# Fitting an antibody to an acidic surface

A lone phenylalanine is the only aromatic residue in a binding site crowded with aspartates and glutamates. The site spans helices and loops of the target, a member of the acidic leucine-rich nuclear phosphoprotein 32 family. The binder is an antibody Fv, with its heavy and light chains each numbered sequentially.

Target sequence: MENKPMLRLSALISCLKVTELVLDNCKSSNGEIEGLNDSFKELEFLSMANVQLTSLAKLPTLSKLRKLELSDNIISGGLEVLAERCPNLTYLNLSGNKIKDLGTVEALQNLKNLKSLDLFNCEITNLEDYRDSIFDLLQQITYLDGFDQEDNEAPDSEDDDDEGKFLK

Starting design: VH: QVQLVQSGAEVKKPGASVKVSCKASGYTFTDHYLHWVRQAPGQGLEWMGRILALFGYTKYAPRLQDRVTMTRDTSTSTVYMELSSLRSEDTAVYYCARLGDTGSGGLAYWGQGTTVTVSS VL: DVVMTQSPLSLPVTLGQPASISCKSSQSSPSRFGPDDLNWFQQRPGQSPRRLIYEASNRASGVPDRFSGSGSGTDFTLKISRVEAEDVGVYYCMQKFGKLYTFGQGTRLEIK

In silico complex, binder last:
Amino acid sequence: MENKPMLRLSALISCLKVTELVLDNCKSSNGEIEGLNDSFKELEFLSMANVQLTSLAKLPTLSKLRKLELSDNIISGGLEVLAERCPNLTYLNLSGNKIKDLGTVEALQNLKNLKSLDLFNCEITNLEDYRDSIFDLLQQITYLDGFDQEDNEAPDSEDDDDEGKFLK
Amino acid sequence: QVQLVQSGAEVKKPGASVKVSCKASGYTFTDHYLHWVRQAPGQGLEWMGRILALFGYTKYAPRLQDRVTMTRDTSTSTVYMELSSLRSEDTAVYYCARLGDTGSGGLAYWGQGTTVTVSS
Amino acid sequence: DVVMTQSPLSLPVTLGQPASISCKSSQSSPSRFGPDDLNWFQQRPGQSPRRLIYEASNRASGVPDRFSGSGSGTDFTLKISRVEAEDVGVYYCMQKFGKLYTFGQGTRLEIK
């Protein structure tokens, strides 16, 4: 939140044209998203890694959002909001959060375009046959923690359209 | 801690069906698969299939997939295995089992077994 | 289909002597996340199977250290350094291939 320089001084037109926003390593207010609103209509990539988020409840509607980086936060649930507010997500990184059971991840079934999911360093990865259970639960995804069901690595730089942009 | 308690012995005629239950306790039921393994008299162990308790996703051994159905009831933490069109060679002890908590562990927790006898 | 082949199928052993059981799979299943999920089970007469070894070489809780597992790829071995009377029973290997699990046919250990 405190690291969003464009929103404090920028004209509304700047917010309407932003396609990528990186807010990593900032502090969130009360573990919630602030200063991000529906005016970011063109946003395709959002990163909020390591910002002490506990809740996604204030996530605005970001209908063009394709990639969301939420690694190293304190998120333990409330994932249903993602399908409601960001229905076109194809990539979601929840690595290093407090996700621990399949019931929590079930909400991601409604992200019908989701292709890649990262849960590395979450307690849920300790489940026996974790990979099988996630792929059974989320049949729309191709990659989990960077690999498909046959252990083929996801295309690393397939997201090469952001070589000159912020990435996690 | 983890306990798997199965229903009692069954005697069936050829062509009937049998439904064996396995009540689980001591863990978060919806986070795990439960497996079924059977053993005919004097024979080895045969893996029959597994069910993920959350939503009941199943995978069956190809040899049995046309006759076996696994279901669960999350309110009672119970898994069921139903085998239809019984034959004399289906006479066996039927076990439910769960994988261990670490790694790609094997079947660490076993039920006590349920004897199913198919005879005319 | 994957076949797990154990040898020998019958293993008479003198008390206090070592025992060795082989398990070979018809396919290798190397994987970043799965290849060494070979398990060994003991079934004493009249009892449910008991897990001895998981992930090829890790002893399960409560299993005496005279039991050890080794191997990789397609070739796996269970060893008992000194056979005791309570070791009588049938030993099974099992491995996961994809979403399917396959047991070996079993090795009956008997005291001479």
């Amino acid at each position: 939140m405190e690291n969003k320089p464009m929103l404090r001084l920028s004209a509304l037109i700047s917010c309407l044209k932003v396609t990528e926003l990186v807010l990593d390593n900032c502090k969130s207010s009360n573990g919630e998203i602030e200063g991000l609103n529906d005016s970011f209509k063109e946003l395709e990539f959002l990163s909020m890694a390591n910002v002490q988020l506990t809740s996604l409840a204030k996530l605005p509607t970001l209908s063009k959002l394709r990639k969301l980086e939420l690694s190293d936060n304190i998120i333990s649930g409330g994932l249903e909001v993602l399908a409601e507010r960001c229905p076109n997500l194809t990539y979601l990184n929840l690595s290093g959060n407090k996700i621990k059971d399949l019931g929590t991840v079930e909400a991601l079934q409604n992200l019908k375009n989701l292709k890649s999911l990262d849960l590395f360093n979450c307690e849920i990865t300790n489940l026996e046959d974790y990979r099988d259970s996630i792929f059974d639960l989320l049949q729309q995804i191709t990659y989990l923690d960077g690999f498909d069901q046959e252990d083929n690595e996801a295309p690393d730089s397939e997201d090469d359209d952001d070589e000159g942009k912020f990435l996690k | 801690q983890v306990q798997l308690v199965q229903s009692g012995a069954e005697v069936k005629k050829p062509g009937a069906s049998v439904k064996v239950s396995c009540k689980a306790s001591g863990y978060t039921f919806t986070d795990h698969y439960l497996h079924w393994v059977r053993q005919a008299p004097g024979q080895g162990l045969e893996w029959m299939g597994r069910i993920l308790a959350l939503f009941g996703y199943t995978k069956y051994a190809p040899r049995l997939q046309d006759r076996v159905t696994m279901t669960r009831d999350t309110s009672t933490s119970t898994v069921y295995m139903e085998l239809s069109s019984l034959r004399s060679e289906d006479t066996a002890v039927y076990y439910c089992a769960r994988l261990g908590d670490t790694g790609s562990g094997g079947l660490a927790y076993w039920g006590q077994g349920t004897t199913v006898t198919v005879s005319s | 289909d994957v076949v797990m082949t154990q040898s020998p199928l019958s293993l008479p052993v003198t008390l206090g002597q070592p025992a060795s059981i082989s398990c070979k799979s018809s396919q290798s299943s190397p994987s970043r996340f799965g290849p060494d999920d070979l398990n060994w089970f003991q079934q004493r007469p009249g009892q449910s199977p008991r897990r001895l070894i998981y992930e090829a070489s890790n002893r399960a809780s409560g299993v005496p250290d005279r039991f050890s597992g080794s191997g990789s790829g397609t070739d796996f071995t269970l060893k008992i350094s000194r056979v005791e009377a309570e070791d009588v029973g049938v030993y099974y290997c099992m491995q996961k291939f994809g979403k399917l699990y396959t047991f070996g046919q079993g090795t009956r250990l008997e005291i001479k």

Every structure and binding outcome here is computed, and nothing is measured. Each candidate is made from the best design so far and compared with it.

## Heavy Y57V

Problem: Tighter or looser binding after heavy Y57V, in CDR-H2?

Solution: Tighter, the prediction says. Heavy Tyr57 lies against target Asp136 and Leu137, whereas valine reaches only Asp136. Heavy Leu54 takes over from heavy Phe55 against target Glu106, and the backbone of heavy Gly103 gains a hydrogen bond to target Glu128. The smaller side chain may let this bulky version of the loop settle more comfortably. The change is carried forward.

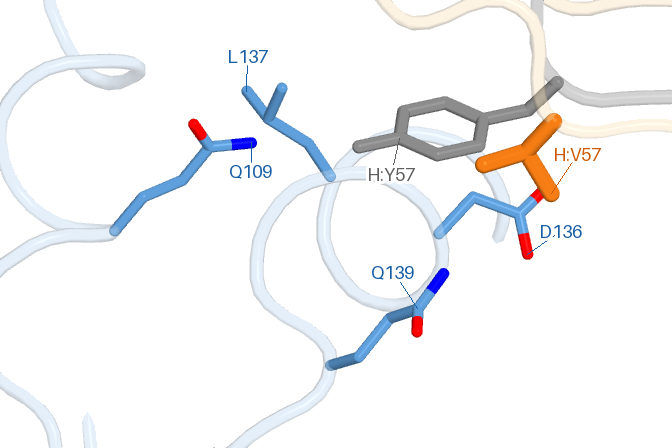
Heavy Y57V, with the old side chain in gray, the new one in orange, and target Gln109, Asp136, Leu137 and Gln139 in blue. These views use one predicted model apiece and draw its polar contacts as dashes; some don't hold up in repeat predictions, and the text doesn't count them.

## Light S31R

Problem: Does light S31R, in CDR-L1, strengthen the binder's hold on the target?

Solution: No, predicted binding stays roughly where it was. Serine only grazes target Asp151, and arginine finds no lasting partner. Even near an acidic surface, a positive charge seems to offer little unless it is well placed. Serine stays.

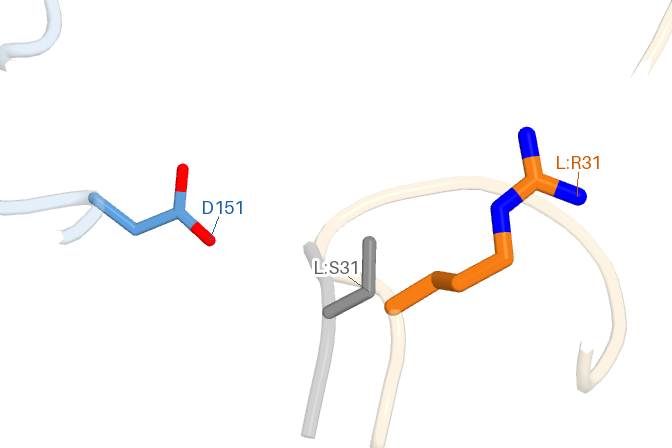
Light S31R near target Asp151.

## Heavy Y33I

Problem: Does heavy Y33I, in CDR-H1, weaken or strengthen the binder's grip?

Solution: It greatly weakens the predicted grip. Heavy Tyr33 rests against target Asp129, Asp132 and Ser133, and hydrogen-bonds to Asp136 and the backbone of Asp132 and Ser133. Isoleucine has neither the ring nor the hydroxyl, which probably explains the loss, although this candidate cannot be placed reliably on the target. Tyrosine stays.

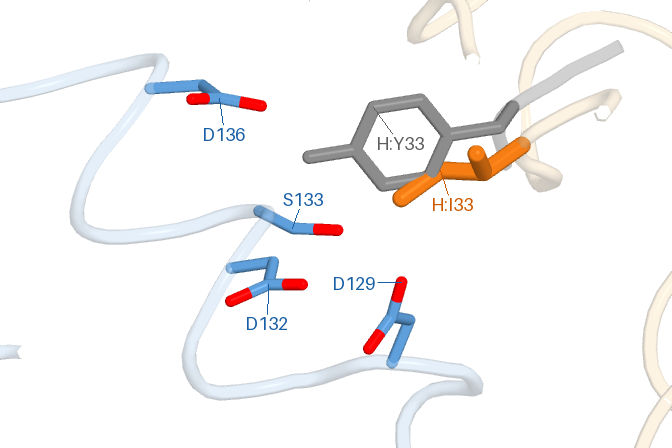
Heavy Y33I with target Asp129, Asp132, Ser133 and Asp136.

## Heavy G100S

Problem: True or false: heavy G100S, in CDR-H3, would cost the binder some binding.

Solution: False; predicted binding is about the same. Glycine hardly reaches target Glu128, while serine hydrogen-bonds to it and heavy Arg98 adds a salt bridge. However, heavy Arg50 loses its salt bridge to target Asp129, and heavy Leu99 loses its packing against both acids. Gains and losses appear to cancel, and the change is not kept.

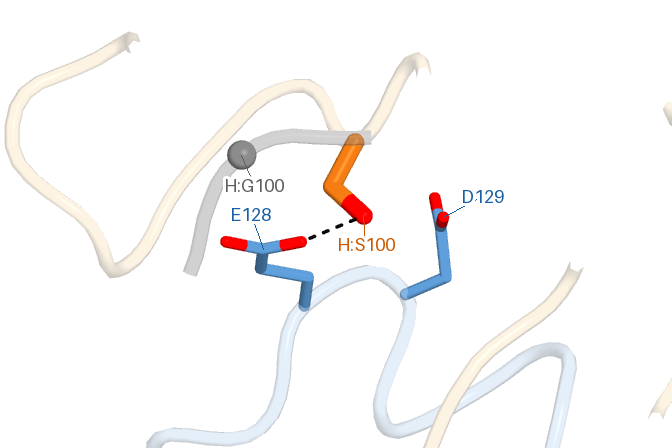
Heavy G100S beside target Glu128 and Asp129, with the old binder laid onto the new pose.

## Heavy F55N

Problem: Does heavy F55N, in CDR-H2, hurt binding?

Solution: No, it is predicted to help a great deal. Phenylalanine leans on target Gln109 and Leu137, whereas asparagine hydrogen-bonds to the backbone of target Asp136. Light Lys96 also comes into contact with target Asp129. A compact amide that can pair with the backbone probably suits this helical spot better than a large nonpolar ring. Heavy Asn55 joins Val57 in the best design so far.

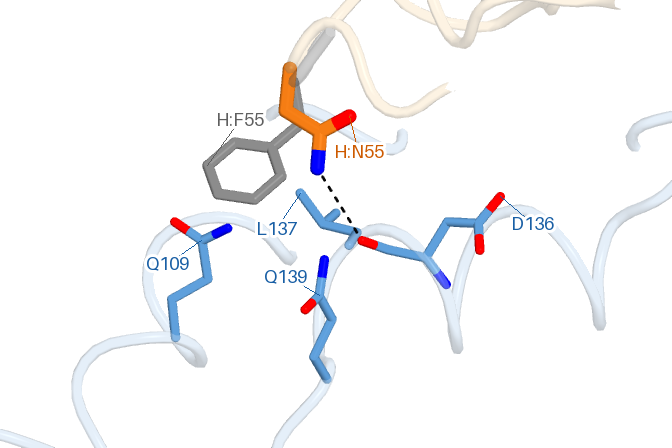
Heavy F55N with target Gln109, Asp136, Leu137 and Gln139.

## Light F33N

Problem: If light F33N, in CDR-L1, were the only difference from the best design so far, would binding remain the same?

Solution: Yes, it is expected to stay about the same. Light Phe33 sits against target Arg131 and Phe147, the site's lone aromatic residue. Asparagine keeps neither contact, which suggests that this attractive-looking packing contributes little. The change is set aside.

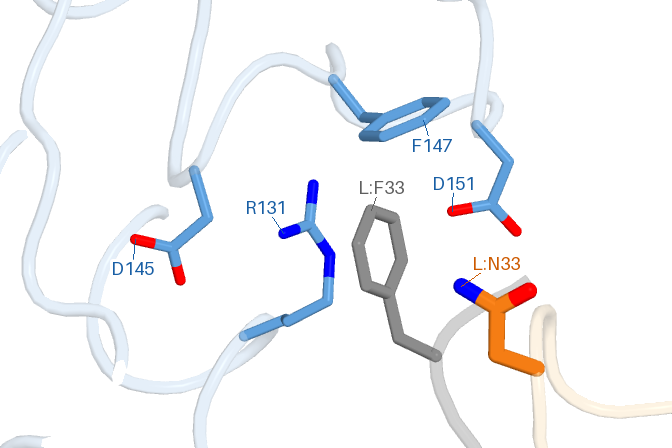
Light F33N with target Arg131, Asp145, Phe147 and Asp151.

## Heavy V57Y and light F33G

Problem: Tighter or looser binding after heavy V57Y together with light F33G?

Solution: Neither, really, in the prediction. The restored heavy Tyr57 touches target Gln139 as well as Asp136. Light Gly33 gives up target Arg131 and Phe147, while light Arg32 moves against Arg131 despite their like charges. Tyrosine may be easier to accommodate now that heavy position 55 is smaller, but the paired changes leave that uncertain. Neither is kept.

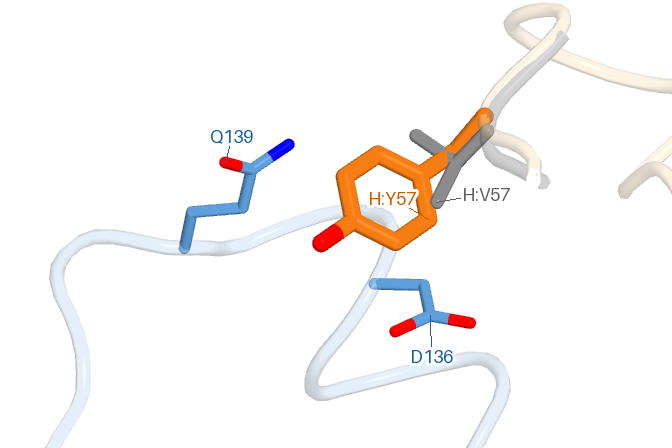
Heavy V57Y beside target Asp136 and Gln139.

## Heavy G100A

Problem: Does heavy G100A strengthen the binder's hold on the target?

Solution: No, computed binding hardly moves. Alanine, like glycine, merely brushes target Glu128, and the other contacts are unchanged. CDR-H3 apparently has room for a methyl group but no use for it, so glycine stays.

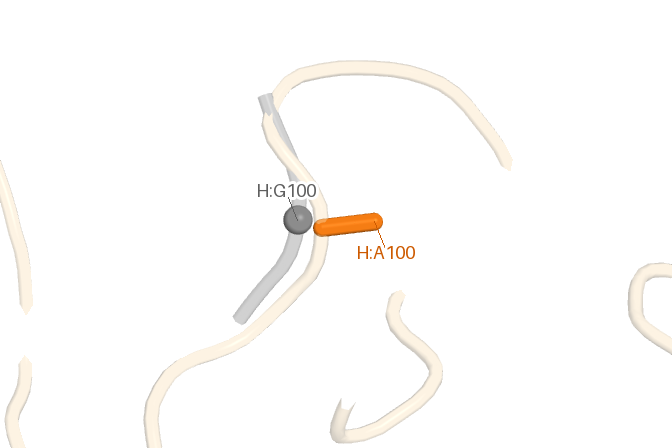
Heavy G100A, with no target residue close enough to be drawn.

## Heavy Y33N

Problem: Would you expect heavy Y33N to weaken or strengthen the grip?

Solution: It sharply weakens the modelled grip. Asparagine only skims target Asp129 and Ser133 and makes none of tyrosine's hydrogen bonds to the target. Heavy Arg50 also trades its salt bridges with target Asp129 and Asp132 for one with Asp136. Since both a nonpolar and a polar replacement fare badly, the position probably needs tyrosine's combination of reach, flat surface and hydroxyl. Tyrosine stays.

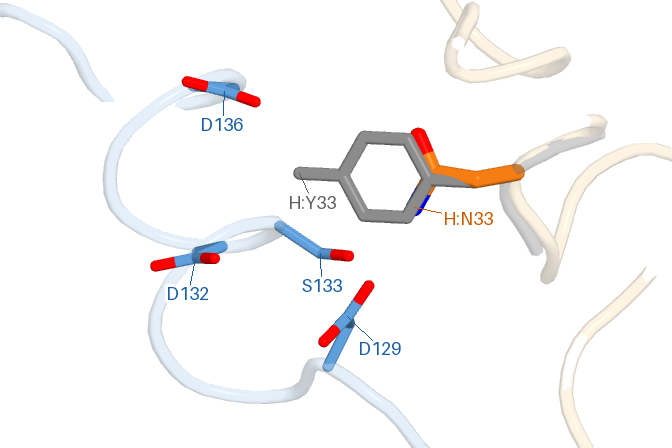
Heavy Y33N with target Asp129, Asp132, Ser133 and Asp136.

## Light F33G

Problem: True or false: light F33G on its own would cost the binder some binding.

Solution: False; binding is predicted to hold steady. Removing the side chain loses the packing against target Arg131 and Phe147, while the backbone of heavy Gly103 regains its hydrogen bond to target Glu128. The ring again looks dispensable, but removing it brings no advantage and the change is dropped.

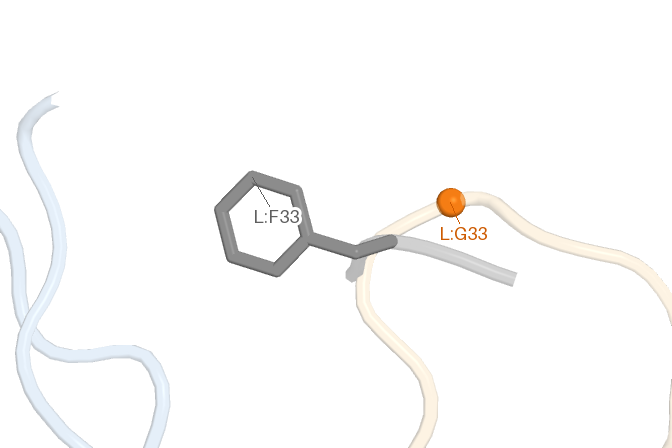
Light F33G, with the old binder laid onto the new pose and no target residue close enough to be drawn.

## Light F33I

Problem: Does light F33I hurt binding?

Solution: No, predicted binding is essentially unchanged. Isoleucine exchanges the ring's contacts with target Arg131 and Phe147 for a faint touch on Asp151. Asparagine, glycine and isoleucine all do about as well as phenylalanine, so this position appears tolerant of both size and polarity. Phenylalanine stays.

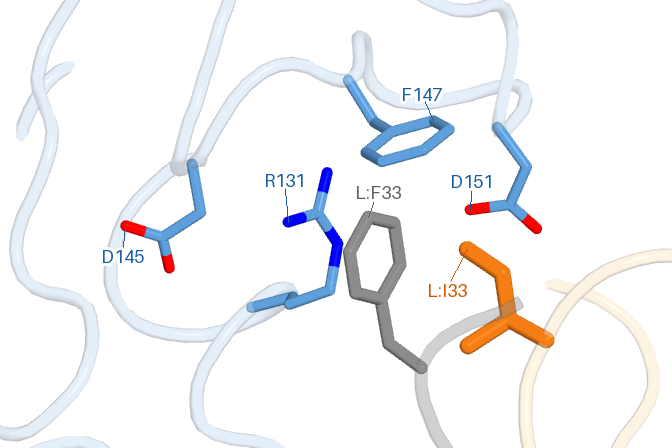
Light F33I with target Arg131, Asp145, Phe147 and Asp151.

## Light P30T

Problem: If light P30T, in CDR-L1, were the only change, would binding remain the same?

Solution: Yes, more or less, as modelled. Proline is just within reach of target Asp151, and threonine makes no consistent contact. The loop does not seem to depend on proline's rigidity. The change is not carried forward.

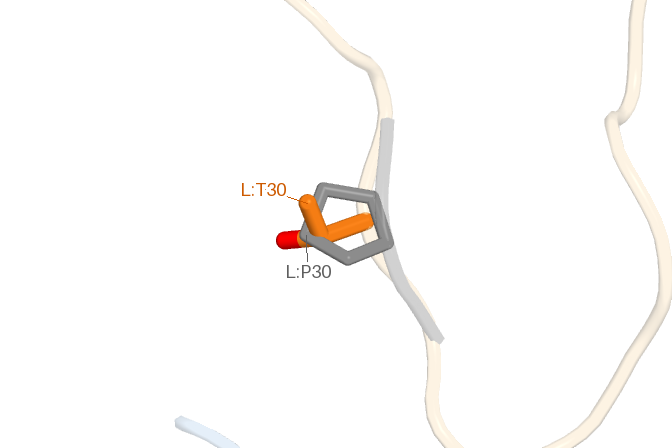
Light P30T, with no target residue near enough to be shown.

## Heavy D31R and light Y101W

Problem: Tighter or looser binding after heavy D31R, in CDR-H1, and light Y101W, in CDR-L3?

Solution: Far looser, by prediction. Heavy Asp31 sits near the like charge of target Asp101, so reversing its charge looks appealing. Yet it also fits against that residue and target Leu127, and hydrogen-bonds to the backbone of target Leu102. Light Tyr101 hydrogen-bonds to target Asp129.

Either larger replacement could disrupt these contacts, but this candidate yields no trustworthy structure of the complex, and neither change can be blamed alone. Both are dropped.

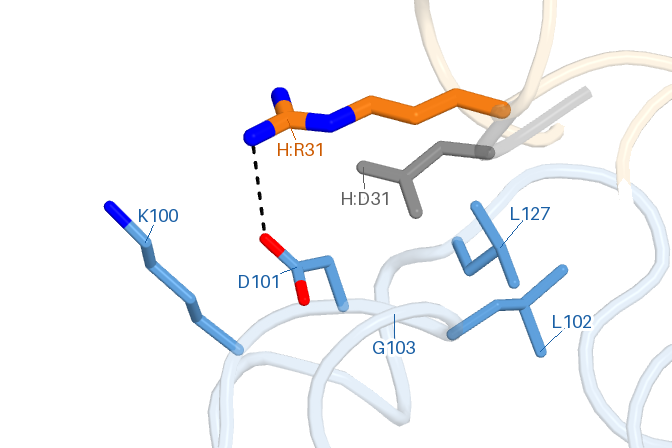
Heavy D31R with target Lys100, Asp101, Leu102, Gly103 and Leu127.

## Light K99R

Problem: Does light K99R, in CDR-L3, strengthen the binder's hold?

Solution: No, expected binding stays about level. Arginine preserves lysine's salt bridge with target Asp136, adding contact with target Asp132 and a hydrogen bond to Gln149. The extra contacts bring no evident benefit, perhaps because either residue supplies the positive charge. Lysine stays.

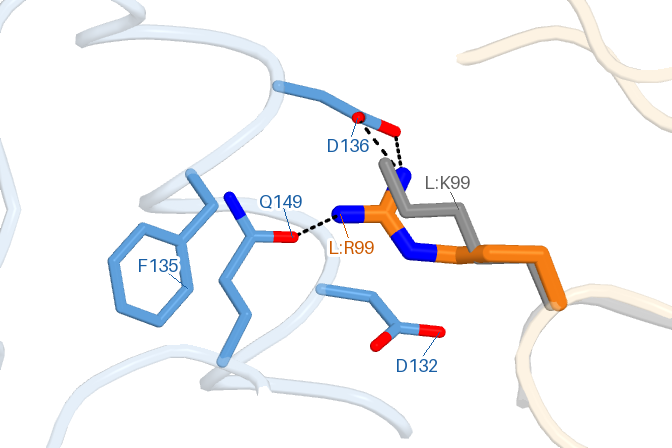
Light K99R with target Asp132, Phe135, Asp136 and Gln149.

## Heavy L54I and L99G

Problem: Do heavy L54I, in CDR-H2, and heavy L99G, in CDR-H3, together weaken or strengthen the grip?

Solution: They strengthen the predicted grip. Heavy Ile54 covers target Leu102, Glu106 and Leu137, just as leucine does. Heavy Gly99 gives up leucine's packing against target Glu128 and Asp129, and heavy Arg50 loses its salt bridge to Asp129. In return, the CDR-H3 backbone gains hydrogen bonds from heavy Gly100 and Asp101 to target Glu128, and from heavy Gly103 to target Asp129.

Removing a bulky side chain may let the two loops lie closer together, though neither change is tested alone. Both are carried forward.

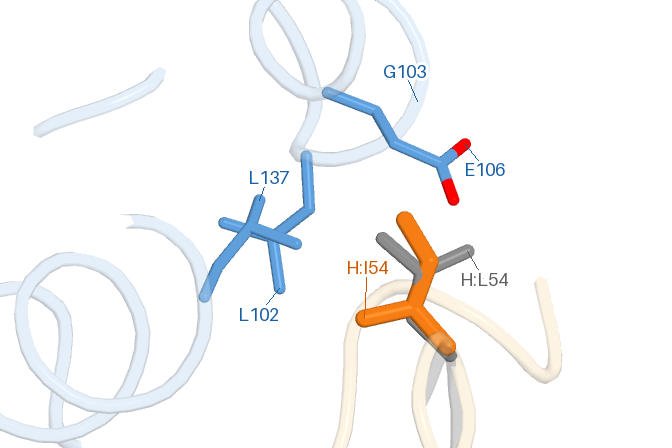
Heavy L54I with target Leu102, Gly103, Glu106 and Leu137.

## Heavy D101K and light R32V

Problem: True or false: heavy D101K, in CDR-H3, with light R32V, in CDR-L1, would cost the binder some binding.

Solution: True, predicted binding falls. Heavy Lys101 only grazes target Asn126, Leu127 and Glu128, losing the backbone hydrogen bond to Glu128. Heavy Gly103 and Ser104 also lose their hydrogen bonds to target Asp129. Light Val32 still touches target Phe147 and Asp151, but lacks arginine's backbone hydrogen bond to Asp151. Either loop could account for the decline, and neither change is kept.

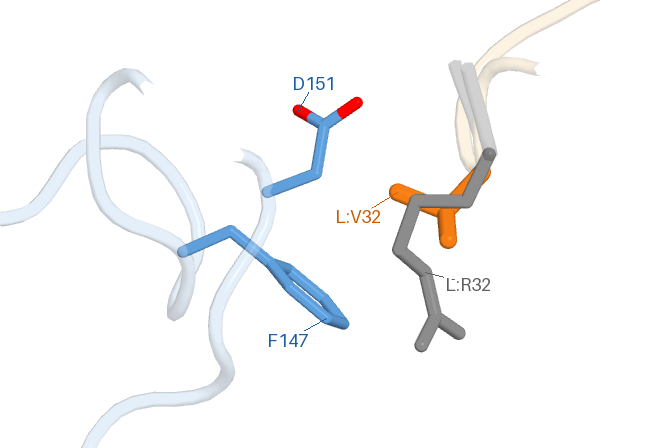
Light R32V beside target Phe147 and Asp151.

## The resulting design

The best design overall carries heavy L54I, F55N, Y57V and L99G, with the light chain unchanged. It is predicted to bind far better than the start, and its interface is modelled with confidence.

Final design: VH: QVQLVQSGAEVKKPGASVKVSCKASGYTFTDHYLHWVRQAPGQGLEWMGRILAINGVTKYAPRLQDRVTMTRDTSTSTVYMELSSLRSEDTAVYYCARGGDTGSGGLAYWGQGTTVTVSS VL: DVVMTQSPLSLPVTLGQPASISCKSSQSSPSRFGPDDLNWFQQRPGQSPRRLIYEASNRASGVPDRFSGSGSGTDFTLKISRVEAEDVGVYYCMQKFGKLYTFGQGTRLEIK

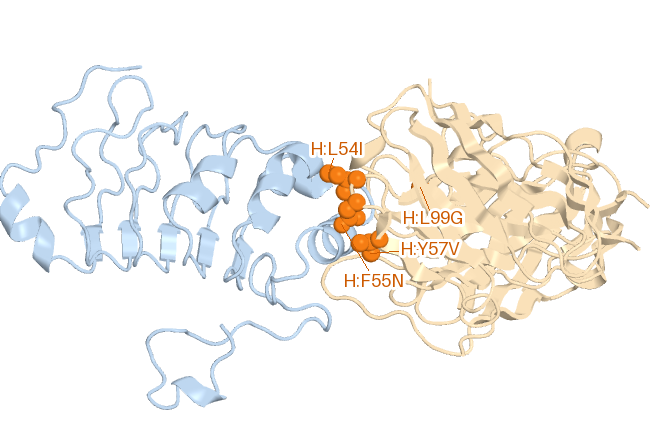
The whole final complex, with the target in pale blue, the binder in pale orange and the side chains that differ from the start as orange spheres.

## What this target wants from a binder

The predictions most clearly favor tyrosine at heavy position 33, where it reaches target Asp129, Asp132, Ser133 and Asp136. Around it, heavy Arg50 and light Lys96 and Lys99 meet these aspartates with positive charges, and light Tyr101 adds a hydrogen bond. Arginine serves about equally well at light position 99.

In CDR-H2, the predictions favor a small hydrogen-bonding asparagine at heavy position 55, with aliphatic Ile54 against the target's leucines and compact Val57 nearby. In CDR-H3, they favor a glycine-rich loop whose backbone bonds to target Glu128 and Asp129, although heavy Gly99 is supported only in combination with Ile54.

The changes tried at light positions 30, 31 and 33 and at heavy position 100 make little predicted difference. The predictions argue against replacing heavy Tyr33, and against pairing heavy D31R with light Y101W or heavy D101K with light R32V. Acidic as this target is, they favor close fit and well-placed hydrogen bonds over simply adding positive charge.